The binder covers a largely hydrophobic patch on the small subunit of acetolactate synthase, between a helix and the exposed edge of a beta sheet. Its first helix lies across the patch, and its short strand pairs with the sheet. All structures and binding effects here come from computation, and none is measured at the bench.

Target: MKKYIISILVQNNFGVLARVSNLFARRCYNIHSLTVSPTNDPTVSKITVVVMGDDQIAERVLKQVSKLEETIEVMQMEEDEALCKELVLVKILTPSSETCSQVSKIVEDFHAKMLRVATDYMTVELTDVPSKVESFVEELNQFQIKDMCCTGVTALESK

Starting binder and first template: SRRQGIALLGMALAIYRGEPFSIRMDDLRAHRRTLRRLRRAARRDPEVAALLEQVLAMPEDDQ

Structure prediction before any mutation:
Amino acid sequence: MKKYIISILVQNNFGVLARVSNLFARRCYNIHSLTVSPTNDPTVSKITVVVMGDDQIAERVLKQVSKLEETIEVMQMEEDEALCKELVLVKILTPSSETCSQVSKIVEDFHAKMLRVATDYMTVELTDVPSKVESFVEELNQFQIKDMCCTGVTALESK
Amino acid sequence: SRRQGIALLGMALAIYRGEPFSIRMDDLRAHRRTLRRLRRAARRDPEVAALLEQVLAMPEDDQ
């Protein structure tokens, strides 16, 4: 099992809805995450796709994305050649001051942010590399998580 | 799979609208929110409605 990070520049135009749907309609990719945002050019968006699998699956994704009329550029990035970030927001029940203190310690250890402290819950945020976000959530799983939202990976080539 | 189809159509809608979008495949709440957004878009856009119908007809065997 291997993680593949694929960066794609696409044009924002009318046909993208039909073409993206048709491209992936018959295929089962092991997609971990999808992230898209506009670039500084409002007619162009950047997609970051993370797929899990082998070289054959990654080659299929690259070939199929390259066939889209809207695709400007596609490249595979190595994890050590990319600046990768995810954002997670977690709402945690804190029924006691002891639980609140334990959550606060984890927030401090990960250099995360405490967004809200209420009578019986806390909301916390971490923006970091995927492995640290994963570790942060693992540490918080010892508590009762009421809600969680995580972005997919966003990445830039570090060179 | 239906989950991947929902995610991909959600991404395509965001690209078309020039909006940001992000989803992890293992985030079931994000999938529910994305489906809700797609259903709202489908009420106003017949092309989105047709594409969403195709996605919802996909099997769930890859969940």
């Amino acid at each position: 099992m291997k993680k593949y990070i694929i960066s794609i520049l696409v044009q924002n135009n009318f046909g993208v809805l039909a073409r993206v749907s048709n491209l992936f309609a018959r295929r089962c990719y092991n997609i971990h995450s999808l992230t898209v945002s506009p670039t500084n050019d409002p007619t162009v968006s950047k997609i970051t796709v993370v797929v899990m699998g082998d070289d054959q699956i990654a080659e299929r994704v690259l070939k199929q994305v390259s066939k889209l009329e809207e695709t400007i550029e596609v490249m595979q990035m190595e994890e050590d050649e990319a600046l990768c970030k995810e954002l997670v927001l977690v709402k945690i029940l804190t029924p006691s001051s002891e639980t609140c203190s334990q959550v606060s310690k984890i927030v401090e250890d990960f250099h995360a942010k405490m967004l809200r402290v209420a009578t019986d819950y806390m909301t916390v945020e971490l923006t970091d590399v995927p492995s640290k976000v994963e570790s942060f959530v693992e540490e918080l799983n010892q508590f009762q998580i009421k809600d969680m939202c995580c972005t997919g990976v966003t990445a830039l080539e570090s060179k | 799979s239906r989950r991947q189809g929902i995610a991909l159509l959600g991404m395509a809608l965001a690209i078309y609208r020039g909006e940001p979008f992000s989803i992890r495949m293992d985030d079931l709440r994000a999938h529910r929110r994305t489906l809700r957004r797609l259903r709202r878009a489908a009420r106003r856009d017949p092309e989105v409605a047709a594409l969403l119908e195709q996605v919802l007809a996909m099997p769930e065997d890859d969940q």

## Mutant 1

Introduced together, L to F at position 8, M to F at position 11 and M to I at position 25 are a large predicted setback for binding. F8 keeps the leucine's partners, F11 adds target V20, and I25 loses target L34. Binder I15 also parts from target V10, so two new rings may crowd the patch.

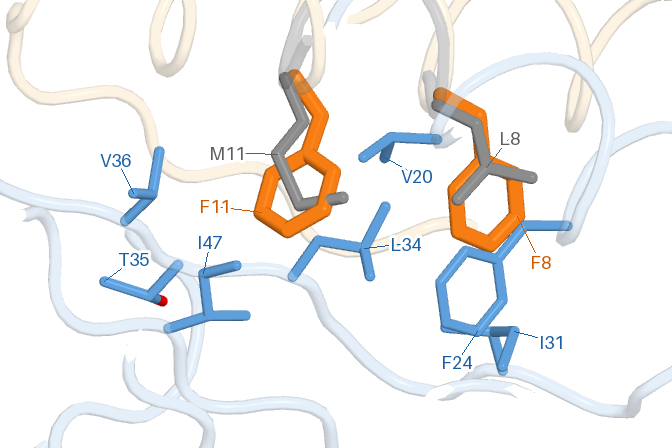
Replacements at binder positions 8 and 11 near target V20, F24, L34 and V36, with old side chains gray, new ones orange and target residues blue. Here and below, any dashes link polar atoms that lie close in one sampled model; only those that persist from model to model count as bonds in the text.

## Mutant 2

With Y to R at position 16, I to V at position 23 and P to E at position 46, predicted affinity holds about steady, and the template stays. R16 keeps target L17 but loses N13 and F14. V23 preserves both packing and backbone pairing with target L34, which may explain the tolerance. Position 46 makes no lasting contact either way.

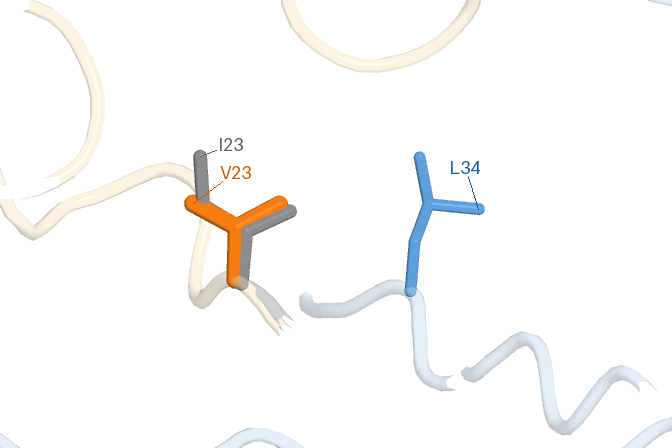
I to V at position 23, beside target L34.

## Mutant 3

Given I to R at position 15, P to W at position 20 and E to W at position 47, the binder is predicted to bind far worse. No reliable pose emerges. In the template, I15 sits among target V10, N12, V16, V36 and I47, a mostly nonpolar pocket where a charge is plausibly costly, though either tryptophan could contribute.

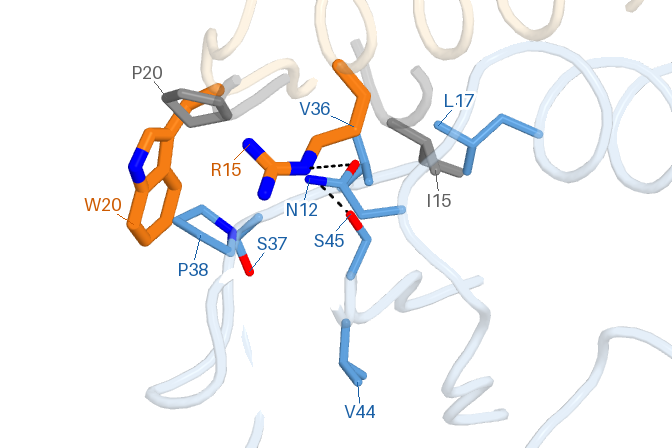
Replacements at positions 15 and 20, near target N12, V36, S37 and P38.

## Mutant 4

Combining A to G at position 12 with F to W at position 21 yields a predicted affinity gain, and this mutant becomes the template. G12 gives up packing against target L17 and V20. W21 keeps the backbone bond to target V36 while its ring shifts to L34. Binder L9, M11 and A14 gain contacts with target L17, V20 and V36 respectively, perhaps because glycine lets the helix settle closer.

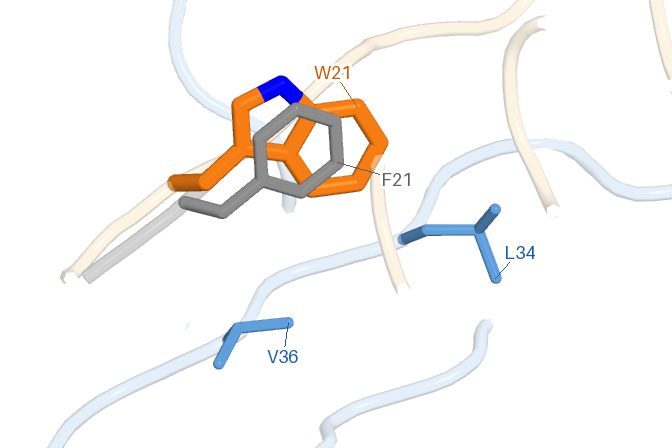
F to W at position 21, beside target L34 and V36.

## Mutant 5

Calculations indicate that L to H at position 9, W to F at position 21 and D to M at position 27 disfavor complex formation. H9 adds a hydrogen bond to target N22, and M27 rests against C150. However, F21 trades target L34 for V36, and binder M11 and A14 lose their newly won contacts, which may outweigh the additions.

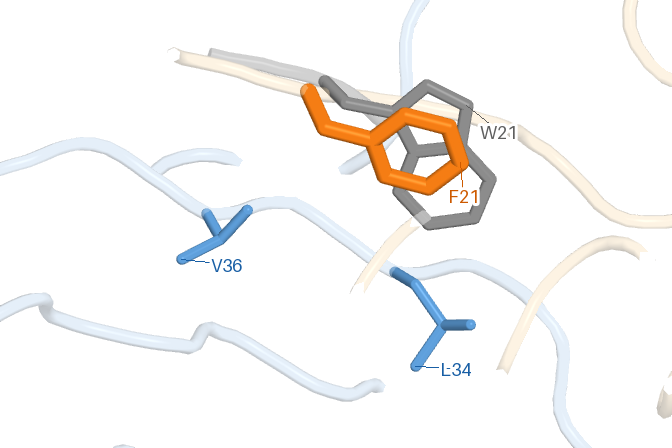
W to F at position 21, beside target L34 and V36.

## Mutant 6

M to Y at position 11 and I to K at position 23 leave the modelled hold on the target much looser, with no dependable placement of the binder. Template M11 lies among target V20, F24, L34, V36 and I47, and I23 leans on L34. Both replacements bring polar groups to greasy surroundings, a likely penalty.

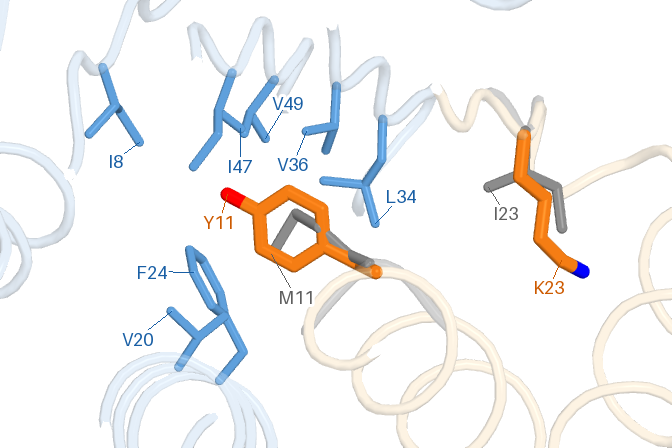
Replacements at positions 11 and 23, near target V20, F24, L34 and V36.

## Mutant 7

Introduced into the template, Q to R at position 4, L to F at position 8 and P to A at position 20 are a predicted improvement, and all three carry forward. R4 keeps the hydrogen bond to the backbone of target Y29 and adds one to R27. Where L8 touched only target F24, F8 also reaches S21, I31 and L34. A20 merely grazes the target, loosening the contact with P38. F8 also appears in mutant 1, so its effect may depend on its neighbors.

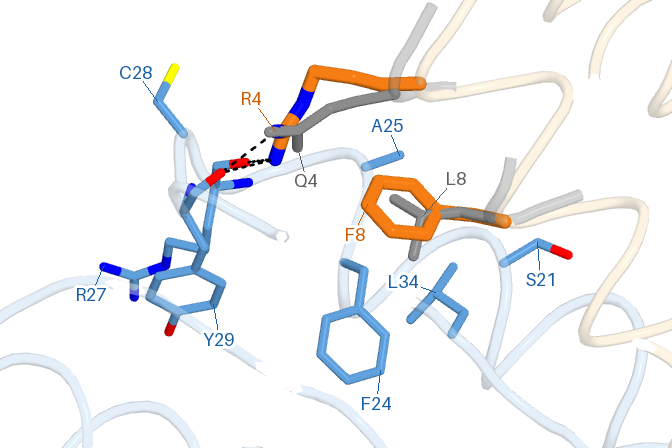
Replacements at positions 4 and 8, near target F24, R27, Y29 and L34.

## Mutant 8

With W to F at position 21 and S to T at position 22, computed affinity falls. T22 adds a hydrogen bond to target T35 and packing against T151. The smaller ring again leaves target L34, and binder A14 again loses V36, suggesting that tryptophan seats the binder better.

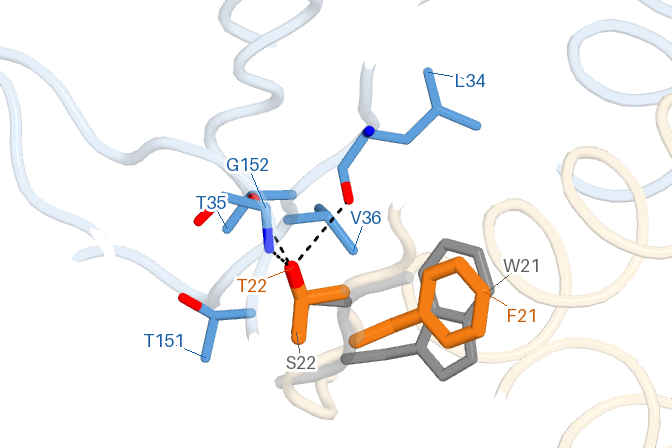
Replacements at positions 21 and 22, near target L34, T35, V36 and T151.

## Mutant 9

If the template takes F to V at position 8, L to F at position 9 and Y to D at position 16, it is predicted to bind worse. V8 no longer reaches target I31 or L34, and F9 simply keeps L17. D16 exchanges target N13 and F14 for packing and a hydrogen bond at L17. Lost nonpolar coverage is a plausible cause.

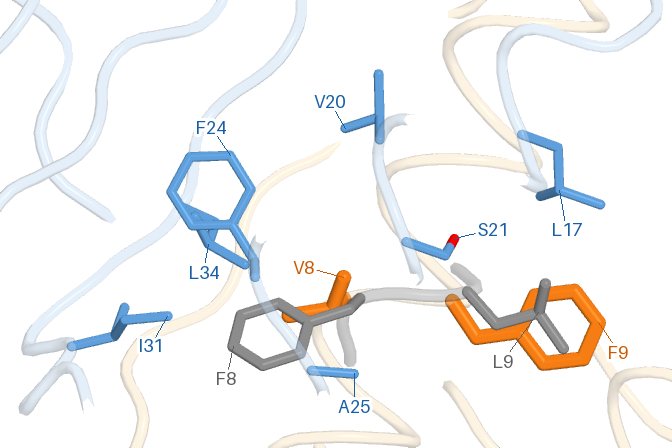
Replacements at positions 8 and 9, near target L17, F24, I31 and L34.

## Mutant 10

The combination of Y to T at position 16, S to V at position 22 and I to P at position 23 brings a large predicted loss. The binder's position becomes uncertain. Proline lacks the amide hydrogen used in strand pairing, so it probably disrupts the backbone link to target L34. Valine also removes the hydroxyl beside target T35 and G152.

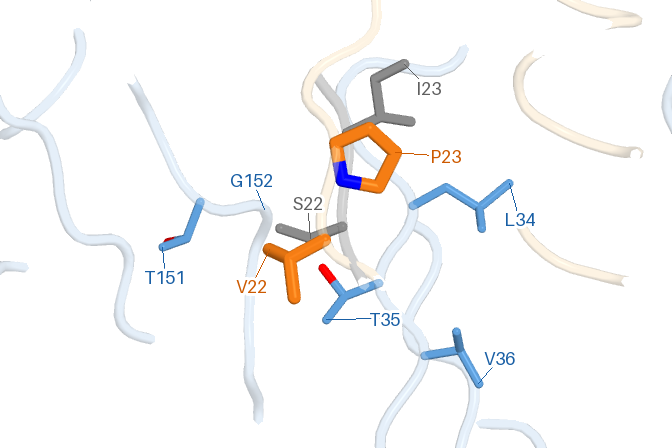
Replacements at positions 22 and 23, near target L34, T35 and G152.

## Mutant 11

In the calculations, S to T at position 22 and A to Q at position 30 strongly disfavor the complex. T22 adds hydrogen bonds to target L34, T35 and T151, and Q30 bonds to the backbone of C150, which alanine did not reach. These contacts do not explain the drop.

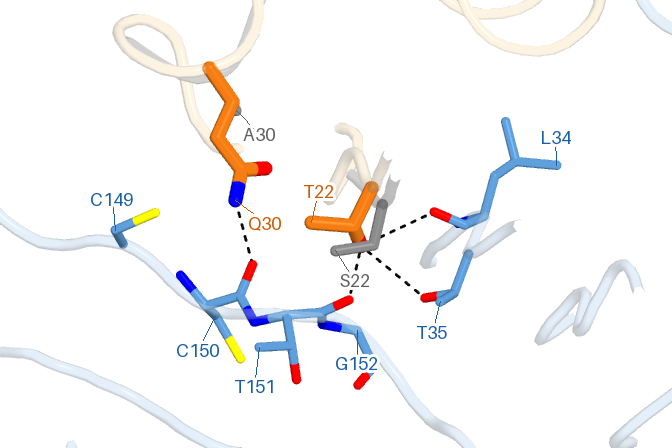
Replacements at positions 22 and 30, near target L34, T35, C150 and T151.

## Mutant 12

Y to R at position 16 and S to T at position 22 loosen the predicted hold. R16 leaves target N13 and F14 for N12 and L17. T22 bonds to target L34 and T35 but loses G152, while binder I15 loses V20. Since R16 is tolerated in mutant 2, suspicion falls on threonine, though it is never tested alone.

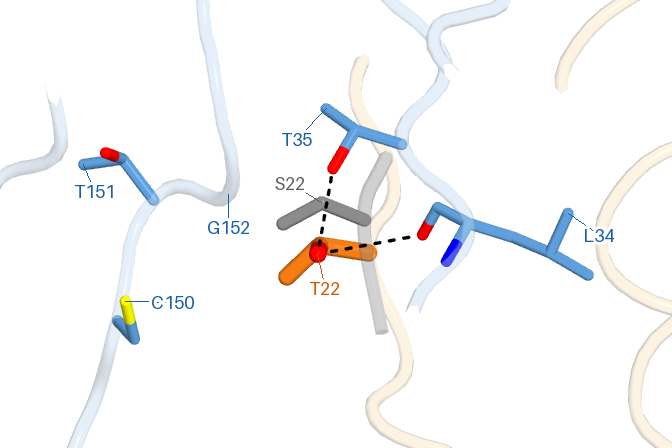
S to T at position 22, near target L34, T35 and G152.

## Mutant 13

Together, W to F at position 21 and A to Q at position 30 are a predicted setback. Q30 again bonds to target C150, and F21 again moves from L34 to V36. Binder M11 and I15 lose target V20, and A14 loses V36, consistent with a less snug helix.

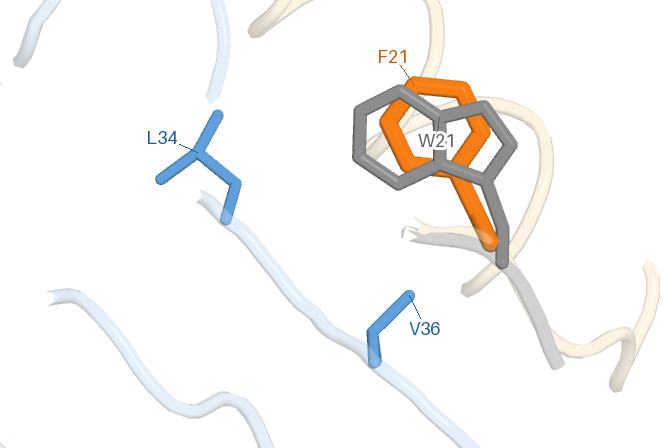
W to F at position 21, beside target L34 and V36.

## Mutant 14

With E to F at position 19, R to S at position 24 and R to V at position 29, expected affinity drops. Position 19 stays marginal to the interface. The salt bridges from R24 to target E86 and from R29 to target D147 both vanish, as does packing against C150. Losing this charge pairing is the simplest explanation.

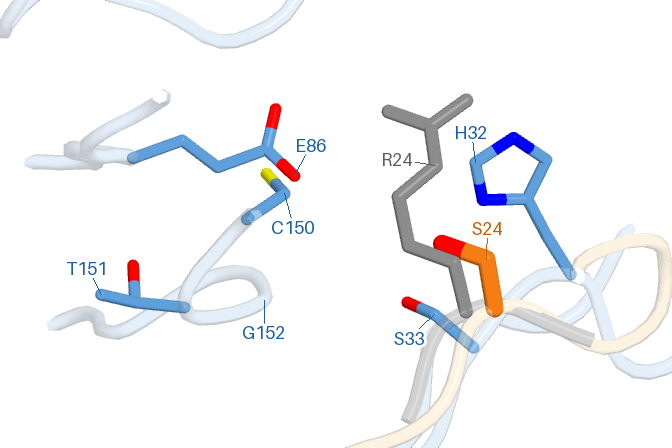
R to S at position 24, near target H32, S33, E86 and C150.

## Mutant 15

Given F to W at position 8 and L to T at position 51, the binder is expected to bind worse. W8 gains target V20 and V49 but leaves S21, and binder R4 and W21 lose R27 and L34 respectively, hinting that the larger ring displaces its neighbors. T51 gives up the leucine's packing against target L17 and A18.

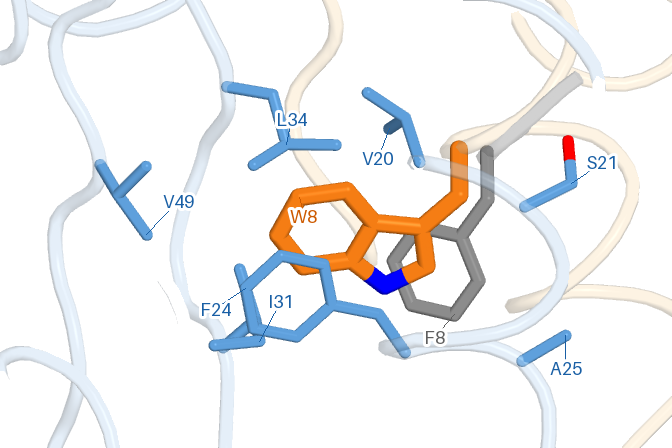
F to W at position 8, near target V20, F24, L34 and V49.

## Mutant 16

L to N at position 9, W to N at position 21 and D to M at position 27 produce a large predicted affinity loss. No trustworthy complex is obtained. The asparagines replace hydrophobic side chains that cover target L17 and L34, probably removing important packing. The template's D27 only skims target C150.

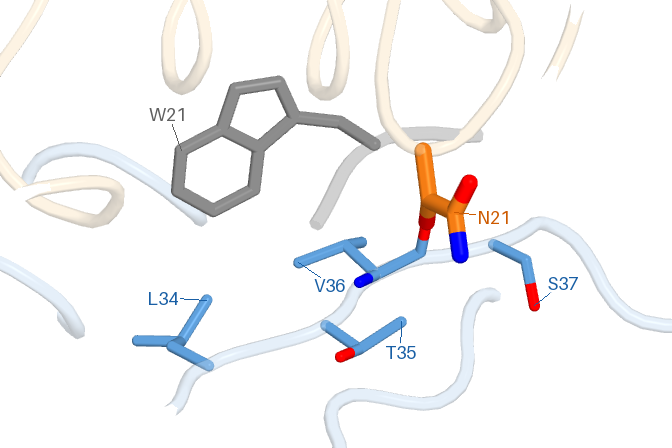
W to N at position 21, near target L34, T35, V36 and S37.

## What this target wants

Mutant 7 is the best design overall. It carries R4, F8, G12, A20 and W21, has a confidently modelled interface, and is predicted to bind better than the starting binder.

Final sequence: SRRRGIAFLGMGLAIYRGEAWSIRMDDLRAHRRTLRRLRRAARRDPEVAALLEQVLAMPEDDQ

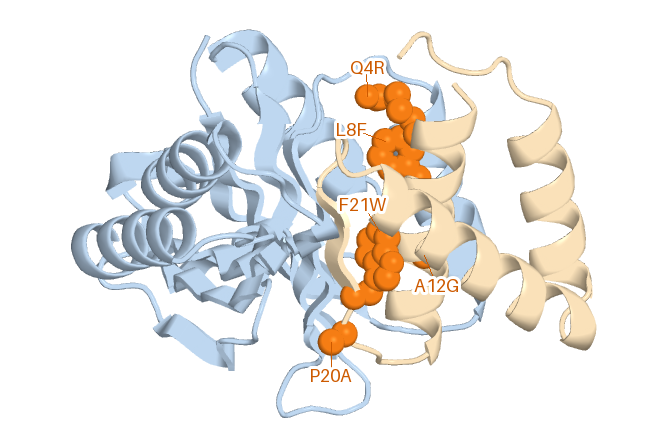
The whole final complex, with the target pale blue, the binder pale orange and side chains that differ from the start as orange spheres.

Because replacements come in groups, individual preferences remain inferences. The predictions favor a hydrophobic helix face, with binder F8, M11 and I15 covering target V20, F24, L34 and V36, a tiny residue at position 12, and leucines at 9 and 51 against target L17. Along the strand they favor tryptophan at 21, serine at 22 and isoleucine or valine at 23, with intact backbone pairing to target H32, L34 and V36. At the rim, they favor arginines at 4, 24 and 29, facing the backbone of target R27 and Y29 and the acidic E86 and D147.

They argue against polar or charged side chains in the hydrophobic core, rings at position 11, proline in the strand, threonine at 22 and glutamine at 30. Added hydrogen bonds are no guarantee of a predicted gain, and preserving the nonpolar fit appears to matter more.